User: What surface does this nanobody cover on its target, a protein encoded on chromosome L of Candida glabrata (Nakaseomyces) strain CBS138?

Target: MEYKDLLRVSDFIGSTLFIEIDDDRSLQGILVAVDCQMNLLLDHVHEHTKSIGSRTLGLVSVPQYTIKNIKISQAKFNALVDFKKELQRNIV

Starting nanobody: DVQLQASGGGSVQAGGSLRLSCVASQNGFIFLRMGWYRQVPGSQRERVALIDGGRTSYAGSVEGRFTISRDNAKNSIYLQMNNLKPEDSAVYYCRAGISNSYWGQGTQVTVSS

Predicted starting complex, target first:
Amino acid sequence: MEYKDLLRVSDFIGSTLFIEIDDDRSLQGILVAVDCQMNLLLDHVHEHTKSIGSRTLGLVSVPQYTIKNIKISQAKFNALVDFKKELQRNIV
Amino acid sequence: DVQLQASGGGSVQAGGSLRLSCVASQNGFIFLRMGWYRQVPGSQRERVALIDGGRTSYAGSVEGRFTISRDNAKNSIYLQMNNLKPEDSAVYYCRAGISNSYWGQGTQVTVSS
Repeated sequence: MEYKDLLRVSDFIGSTLFIEIDDDRSLQGILVAVDCQMNLLLDHVHEHTKSIGSRTLGLVSVPQYTIKNIKISQAKFNALVDFKKELQRNIV
Repeated sequence: DVQLQASGGGSVQAGGSLRLSCVASQNGFIFLRMGWYRQVPGSQRERVALIDGGRTSYAGSVEGRFTISRDNAKNSIYLQMNNLKPEDSAVYYCRAGISNSYWGQGTQVTVSS
């Protein structure tokens, strides 16, 4: 199998993620940990609810089955890709 | 809003291969969870493959024959379909995990025996 995606979920630890639960609710926080079932632990979490606005939740465990979408900024994604490519080149 | 465009479908004989592409656009963001679904007329859409931060999963009927991948430099995913069977004939859709269930136009895959 040819692997074309350099990044795994553990590579995003320390990054700000944007997680959508449903149309009305989303979470923004820093990924601290991922377990073997792909449940996420986020810190510095802000929750946005379309009808209510935002609130601060701090440290939040997010069960994998509740997640509709996980997003990251283009800039952060590109930085992670570049870092991973540099690690692979340093073997030469 | 999210725009999803699937392409690369066509007609092939059984045992052949096709590669589907999907370009997702949303201002300034990359989706970590994306996938491929397929639908024959009169049936519900079924999940074919999912990619989630580099982790992949497949429906049992396509495992070992289909491969989902992501282009590192683009907001795109692909579905490489090998050893195609007539049962794989369907309209194929890509999906980003946006609660807005816009599927866009699919791409037709037709496999003749």

Expert: It covers an exposed strand edge, the hydrophobic surface beside it and part of the N-terminal loop. The binder's CDR1 makes backbone hydrogen bonds with target I70, I72 and Q74, while its side chains rest on target F12, F18, K71 and F77. CDR2 lies near target V9 and M38, and CDR3 near K68 and N69. Numbering is sequential along each chain, without an antibody scheme. Every structure and binding effect here is predicted by computation, not measured.

User: The first trial is S99F, in CDR3. How does it do?

Expert: It scores level with the start, which remains the working design. Serine only grazes target K68, whereas phenylalanine packs against it. Binder R70 also loses contact with target D5, and there is no net gain.

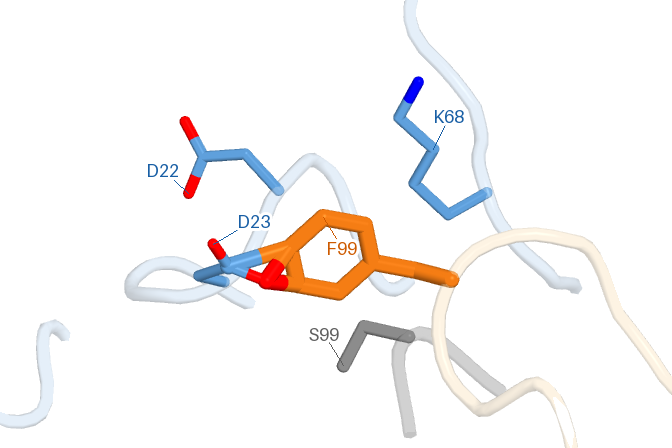
S99F near target D22, D23 and K68, with the old side chain gray, the new one orange and target residues blue. Dashes in these pictures mark polar contacts in a single prediction; the discussion ignores those that don't recur across predictions.

User: What about G54R, in CDR2?

Expert: That ranks lower and is dropped. The glycine sits lightly against target D5 and L7. With arginine there is no reliable pose, so crowding by the long side chain is only a possible explanation.

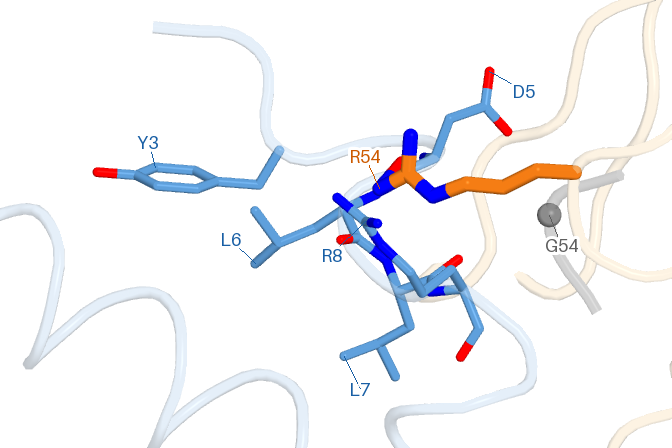
G54R beside target D5, L6, L7 and R8.

User: And its neighbor, G53F?

Expert: G53F is superior by the score and becomes the working design. Glycine offers only a backbone hydrogen bond to target V9. Phenylalanine instead packs among target V9, F12, L17, M38 and I70. Filling this hydrophobic pocket probably outweighs both the lost bond and binder R70's lost contact with target D5.

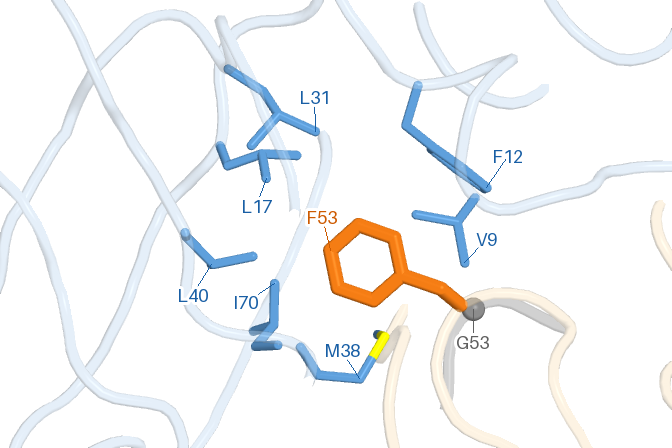
G53F with target V9, F12, L17, M38 and I70.

User: How does G28P fare in CDR1?

Expert: It scores far below the working design and is discarded. Glycine's backbone hydrogen-bonds to target Q74; proline holds no stable contact, and the binder shifts. Proline lacks an amide hydrogen and restricts the backbone, either of which could disrupt the pairing.

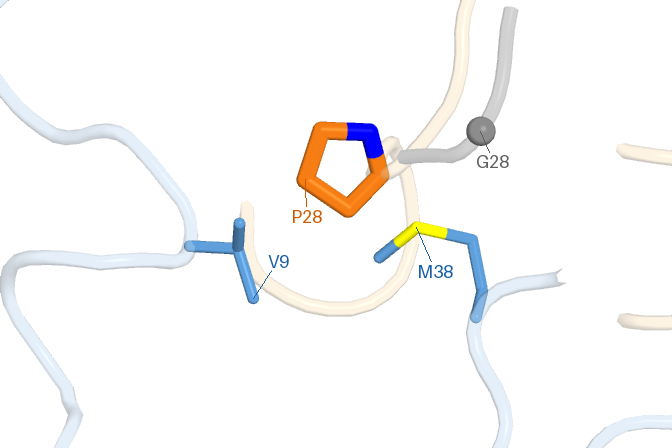
G28P with target V9 and M38, the old binder superimposed on the new pose.

User: What does G97S do in CDR3?

Expert: This mutation also ranks much lower and is left out. The glycine lies just against target K68 and N69, and the serine variant cannot be placed with confidence. The loop may need glycine's small size or flexibility, but the contacts do not settle that.

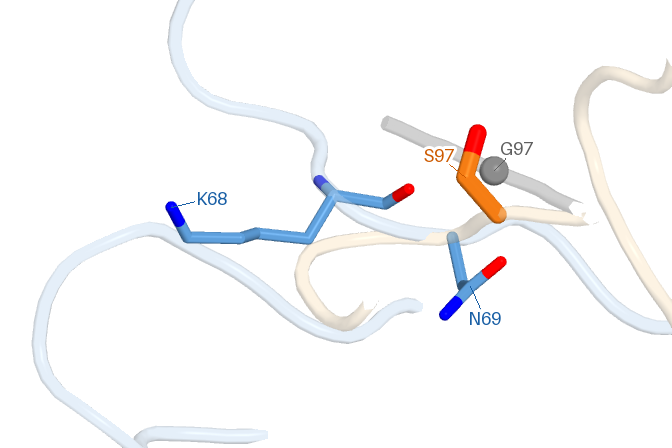
G97S near target K68 and N69, the variant superimposed on the earlier pose.

User: Does R33K, in CDR1, make a difference?

Expert: The score is essentially unchanged, so arginine stays. Its hydrogen bond to the backbone of target I67 gives way to lysine packing on I70. Elsewhere, binder Q26 meets target K71 and binder Y102 bonds to target E20. The exchange appears to be even.

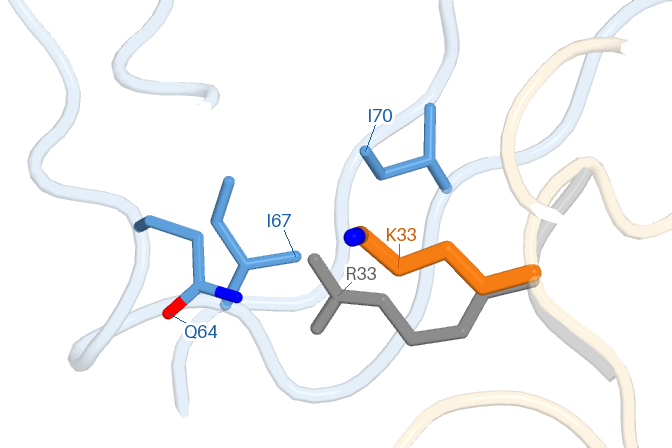
R33K with target Q64, I67 and I70.

User: What happens with I98Y, in CDR3?

Expert: It scores above the working design and is carried forward with F53. Isoleucine packs on target I67 and K68 and pairs with the K68 backbone. Tyrosine keeps all that and extends to N69 and I70, so broader coverage of the strand plausibly helps. Binder T56 and T67 also gain contacts with target D5 and K4, respectively, while binder R33 loses its bond to target I67.

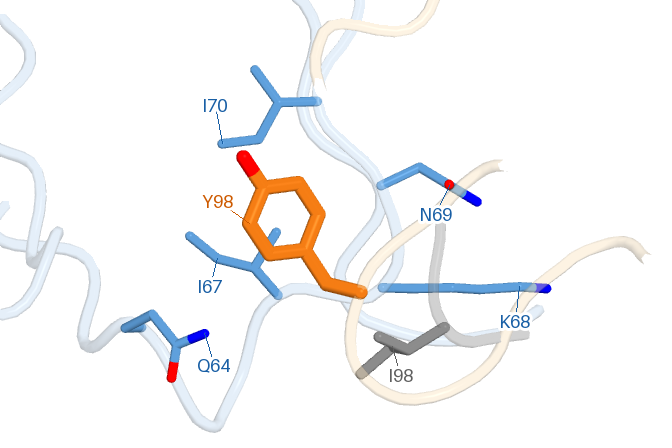
I98Y alongside target I67, K68, N69 and I70.

User: Back in CDR2, how does F53I compare?

Expert: The two rank about equally, and phenylalanine is retained. Isoleucine gives up target V9 and L17 but still packs on F12, M38 and I70. A sizeable aliphatic side chain apparently serves this pocket as well as a ring.

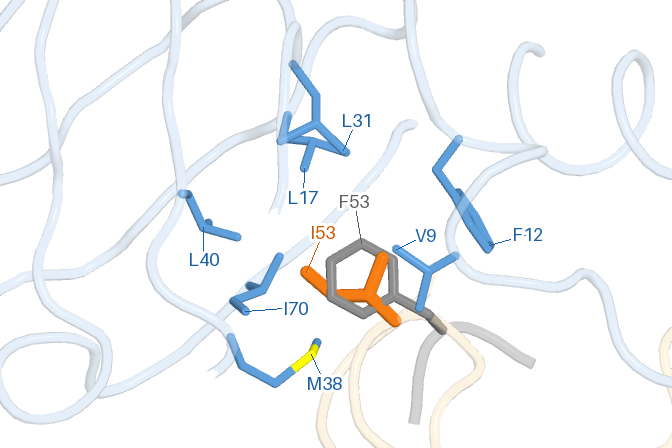
F53I among target V9, F12, L17, M38 and I70.

User: What if G54R is tried on the current working design?

Expert: It is far inferior by the score and is again dropped. The glycine now makes a backbone hydrogen bond with target D5. Arginine bonds to the backbone of target L7 instead, and the pose moves. Binder T56 loses target D5 and binder L32 loses target F77, suggesting a disturbance well beyond the mutation.

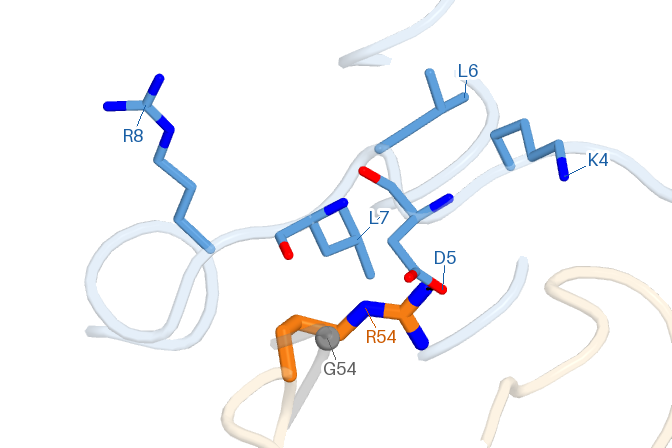
G54R with target K4, D5, L6, L7 and R8.

User: And the smaller G54N?

Expert: Asparagine ranks lower too, so glycine stays. It bonds to the backbones of target L7 and V9 and packs on L7 and R8. However, target D5 loses its bonds to binder positions 54 and 56, and binder R19 loses its salt bridge to target E2. Both replacements seem to unsettle the fit against the target's N-terminal loop.

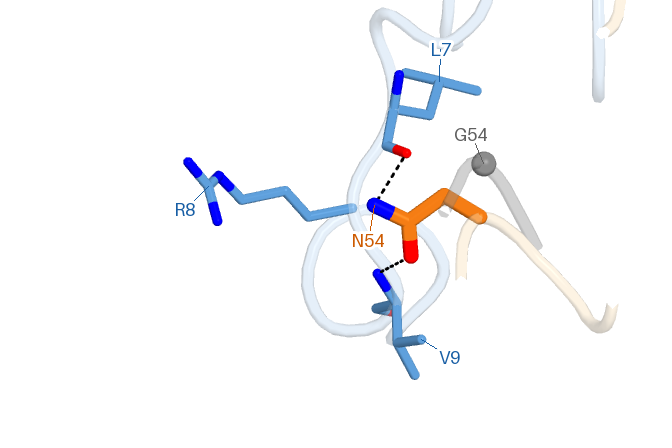
G54N next to target L7, R8 and V9.

User: How does L32V, in CDR1, come out?

Expert: It roughly ties with the working design and is not adopted. Leucine packs on target F12, I70, I72 and F77. Valine reaches only I70 but preserves the backbone hydrogen bond to it, which may matter more than the extra reach.

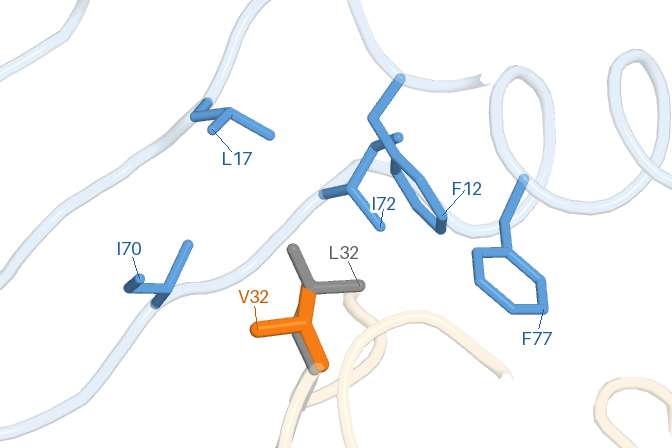
L32V with target F12, I70, I72 and F77.

User: What is the result for F53A?

Expert: Alanine scores below phenylalanine and is set aside. It touches target V9 and F12 but no longer L17, M38 or I70, and binder L32 comes off target F77. A methyl group probably leaves too much of the pocket empty.

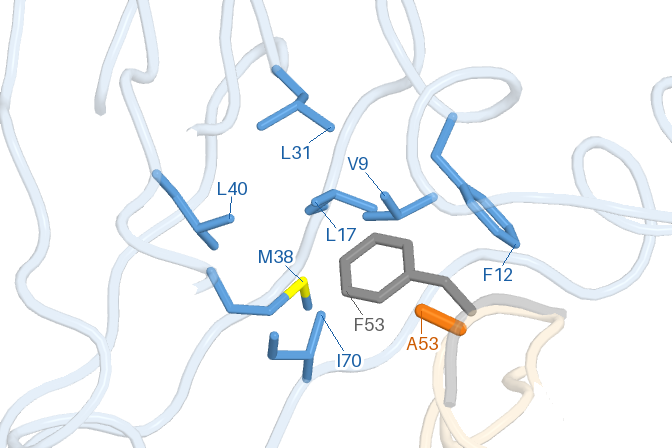
F53A with target V9, F12, L17, M38 and I70.

User: And F53T?

Expert: That trial ranks far lower, so phenylalanine remains. Like alanine, threonine keeps only target V9 and F12, and it brings a hydroxyl to a greasy site. Binder R55 ends up near the like-charged target R8, and bonds to target E2 and D5 disappear. Poor filling and polarity may both contribute.

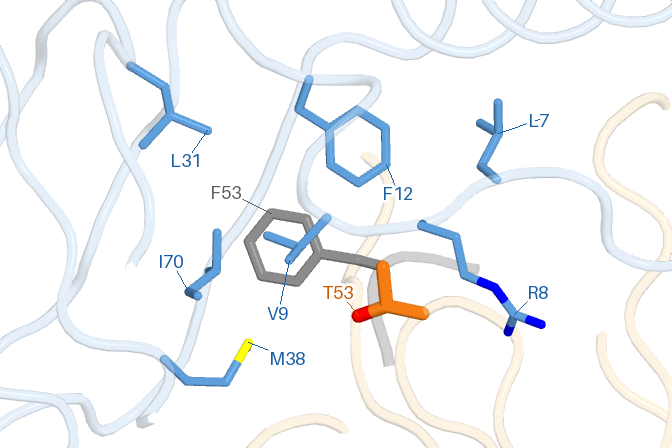
F53T near target R8, V9, F12, M38 and I70.

User: What does Y102R change in CDR3?

Expert: By the score, next to nothing, and it is not kept. Tyrosine only brushes target E20 and N69, and arginine forms no lasting contact, even with the acidic E20. This position seems peripheral.

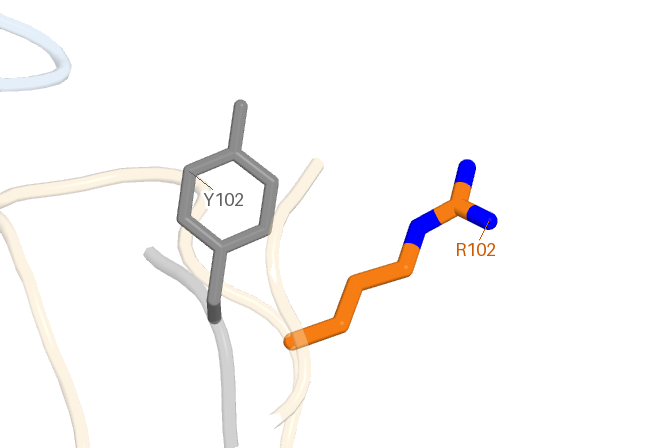
Y102R with the old binder superimposed on the new pose and no target residue near enough to draw.

User: How about S99N, in the same loop?

Expert: It ranks higher and joins F53 and Y98 in the working design. Serine at this stage hydrogen-bonds to the backbone of target I67. Asparagine bonds to the backbones of target Q64, Y65 and I67, packs on Y65 and adds a backbone-to-backbone bond with I67, while neighboring CDR3 contacts rearrange. Its amide likely suits these exposed backbone groups, which phenylalanine's ring could not hydrogen-bond in the earlier trial.

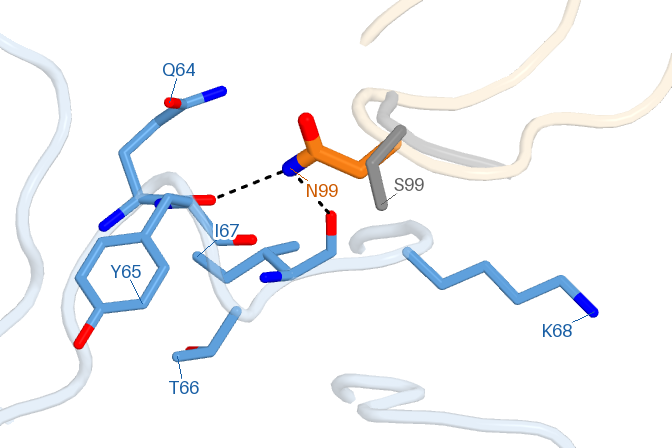
S99N beside target Q64, Y65, T66, I67 and K68.

User: Where does F53D land?

Expert: Far below the working design, and it is discarded. Aspartate abandons phenylalanine's pocket contacts for a salt bridge with target R8 and a bond to the V9 backbone. Binder R19, T56 and T67 also lose interactions with the target's N-terminal loop. The salt bridge apparently cannot make up for these losses.

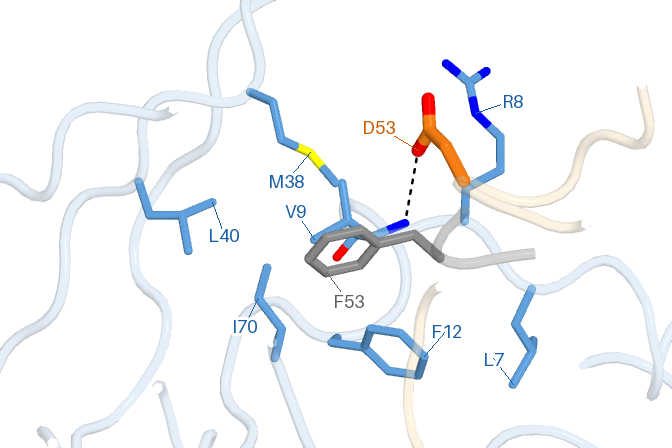
F53D with target R8, V9, F12, M38 and I70.

User: What about Q26V, in CDR1?

Expert: It is much inferior by the score, so glutamine stays. Glutamine packs on target K71, while the valine variant yields no dependable pose. Its branched side chain might disturb the loop, but the contacts leave the cause open.

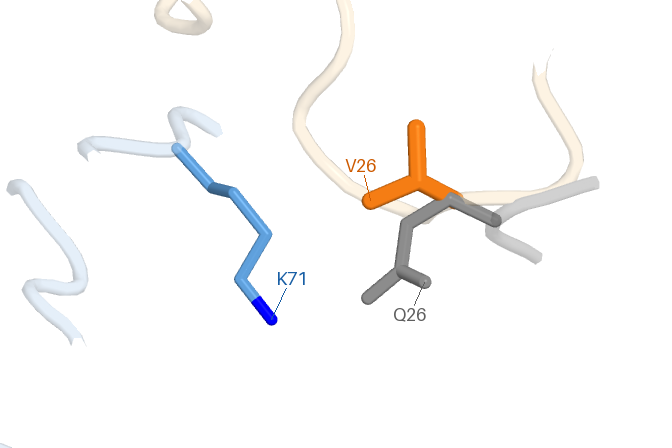
Q26V near target K71, the variant superimposed on the earlier pose.

User: How does F53Y do?

Expert: It scores on a par with phenylalanine, which is kept. Tyrosine loses target L17 but holds V9, F12, M38 and I70, so a hydroxyl seems tolerable on a ring that fills the pocket. Binder R55 approaches target R8 here too, which suggests that this repulsion alone does not explain the threonine and aspartate results.

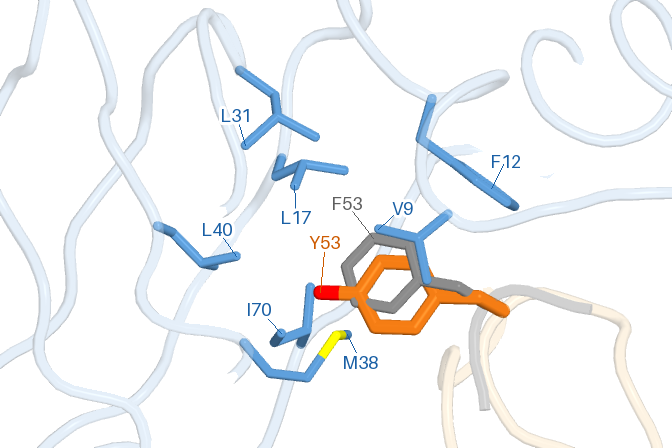
F53Y among target V9, F12, L17, M38 and I70.

User: And Q26S?

Expert: Serine ranks about the same, leaving the working design unchanged. Glutamine's packing on target K71 disappears with nothing stable in its place. That contact therefore looks dispensable, and valine's result probably reflects something about valine itself.

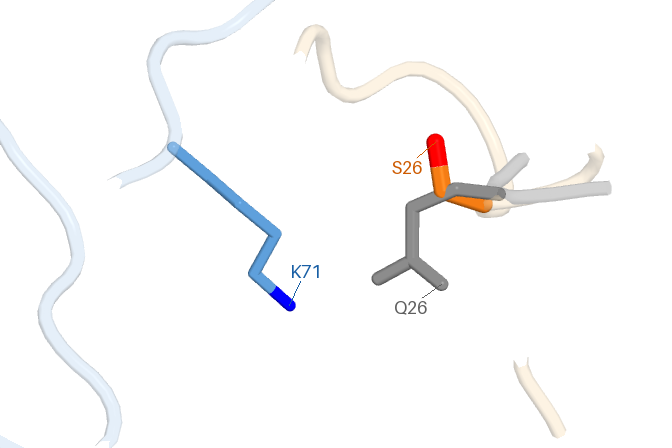
Q26S near target K71.

User: Which design is best overall?

Expert: The one combining G53F, I98Y and S99N. It scores far above the start, and its predicted interface is confident.

Final nanobody: DVQLQASGGGSVQAGGSLRLSCVASQNGFIFLRMGWYRQVPGSQRERVALIDFGRTSYAGSVEGRFTISRDNAKNSIYLQMNNLKPEDSAVYYCRAGYNNSYWGQGTQVTVSS

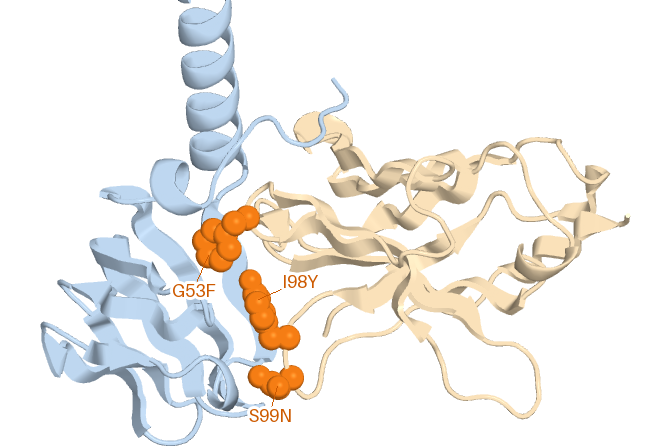
The final complex, with the target pale blue, the binder pale orange and side chains that differ from the start as orange spheres.

User: So what does this target want from a binder?

Expert: The predictions favor a CDR1 whose backbone, at binder G28, I30 and L32, pairs with target Q74, I72 and I70. Binder F29 and F31 pack alongside, though neither was varied. Binder position 53 needs a large hydrophobic side chain reaching target F12, M38 and I70: phenylalanine, isoleucine or tyrosine. In CDR3, the predictions favor tyrosine at 98 to cover target I67 through I70, and asparagine at 99 to hydrogen-bond the backbone of target Q64, Y65 and I67.

They also favor keeping the binder's glycines at 28, 54 and 97, where every replacement tried ranks lower. The other choices to avoid are alanine, threonine or aspartate at binder position 53 and valine at 26. Binder positions 32, 33 and 102 tolerate the mutations tried, with no predicted gain in binding.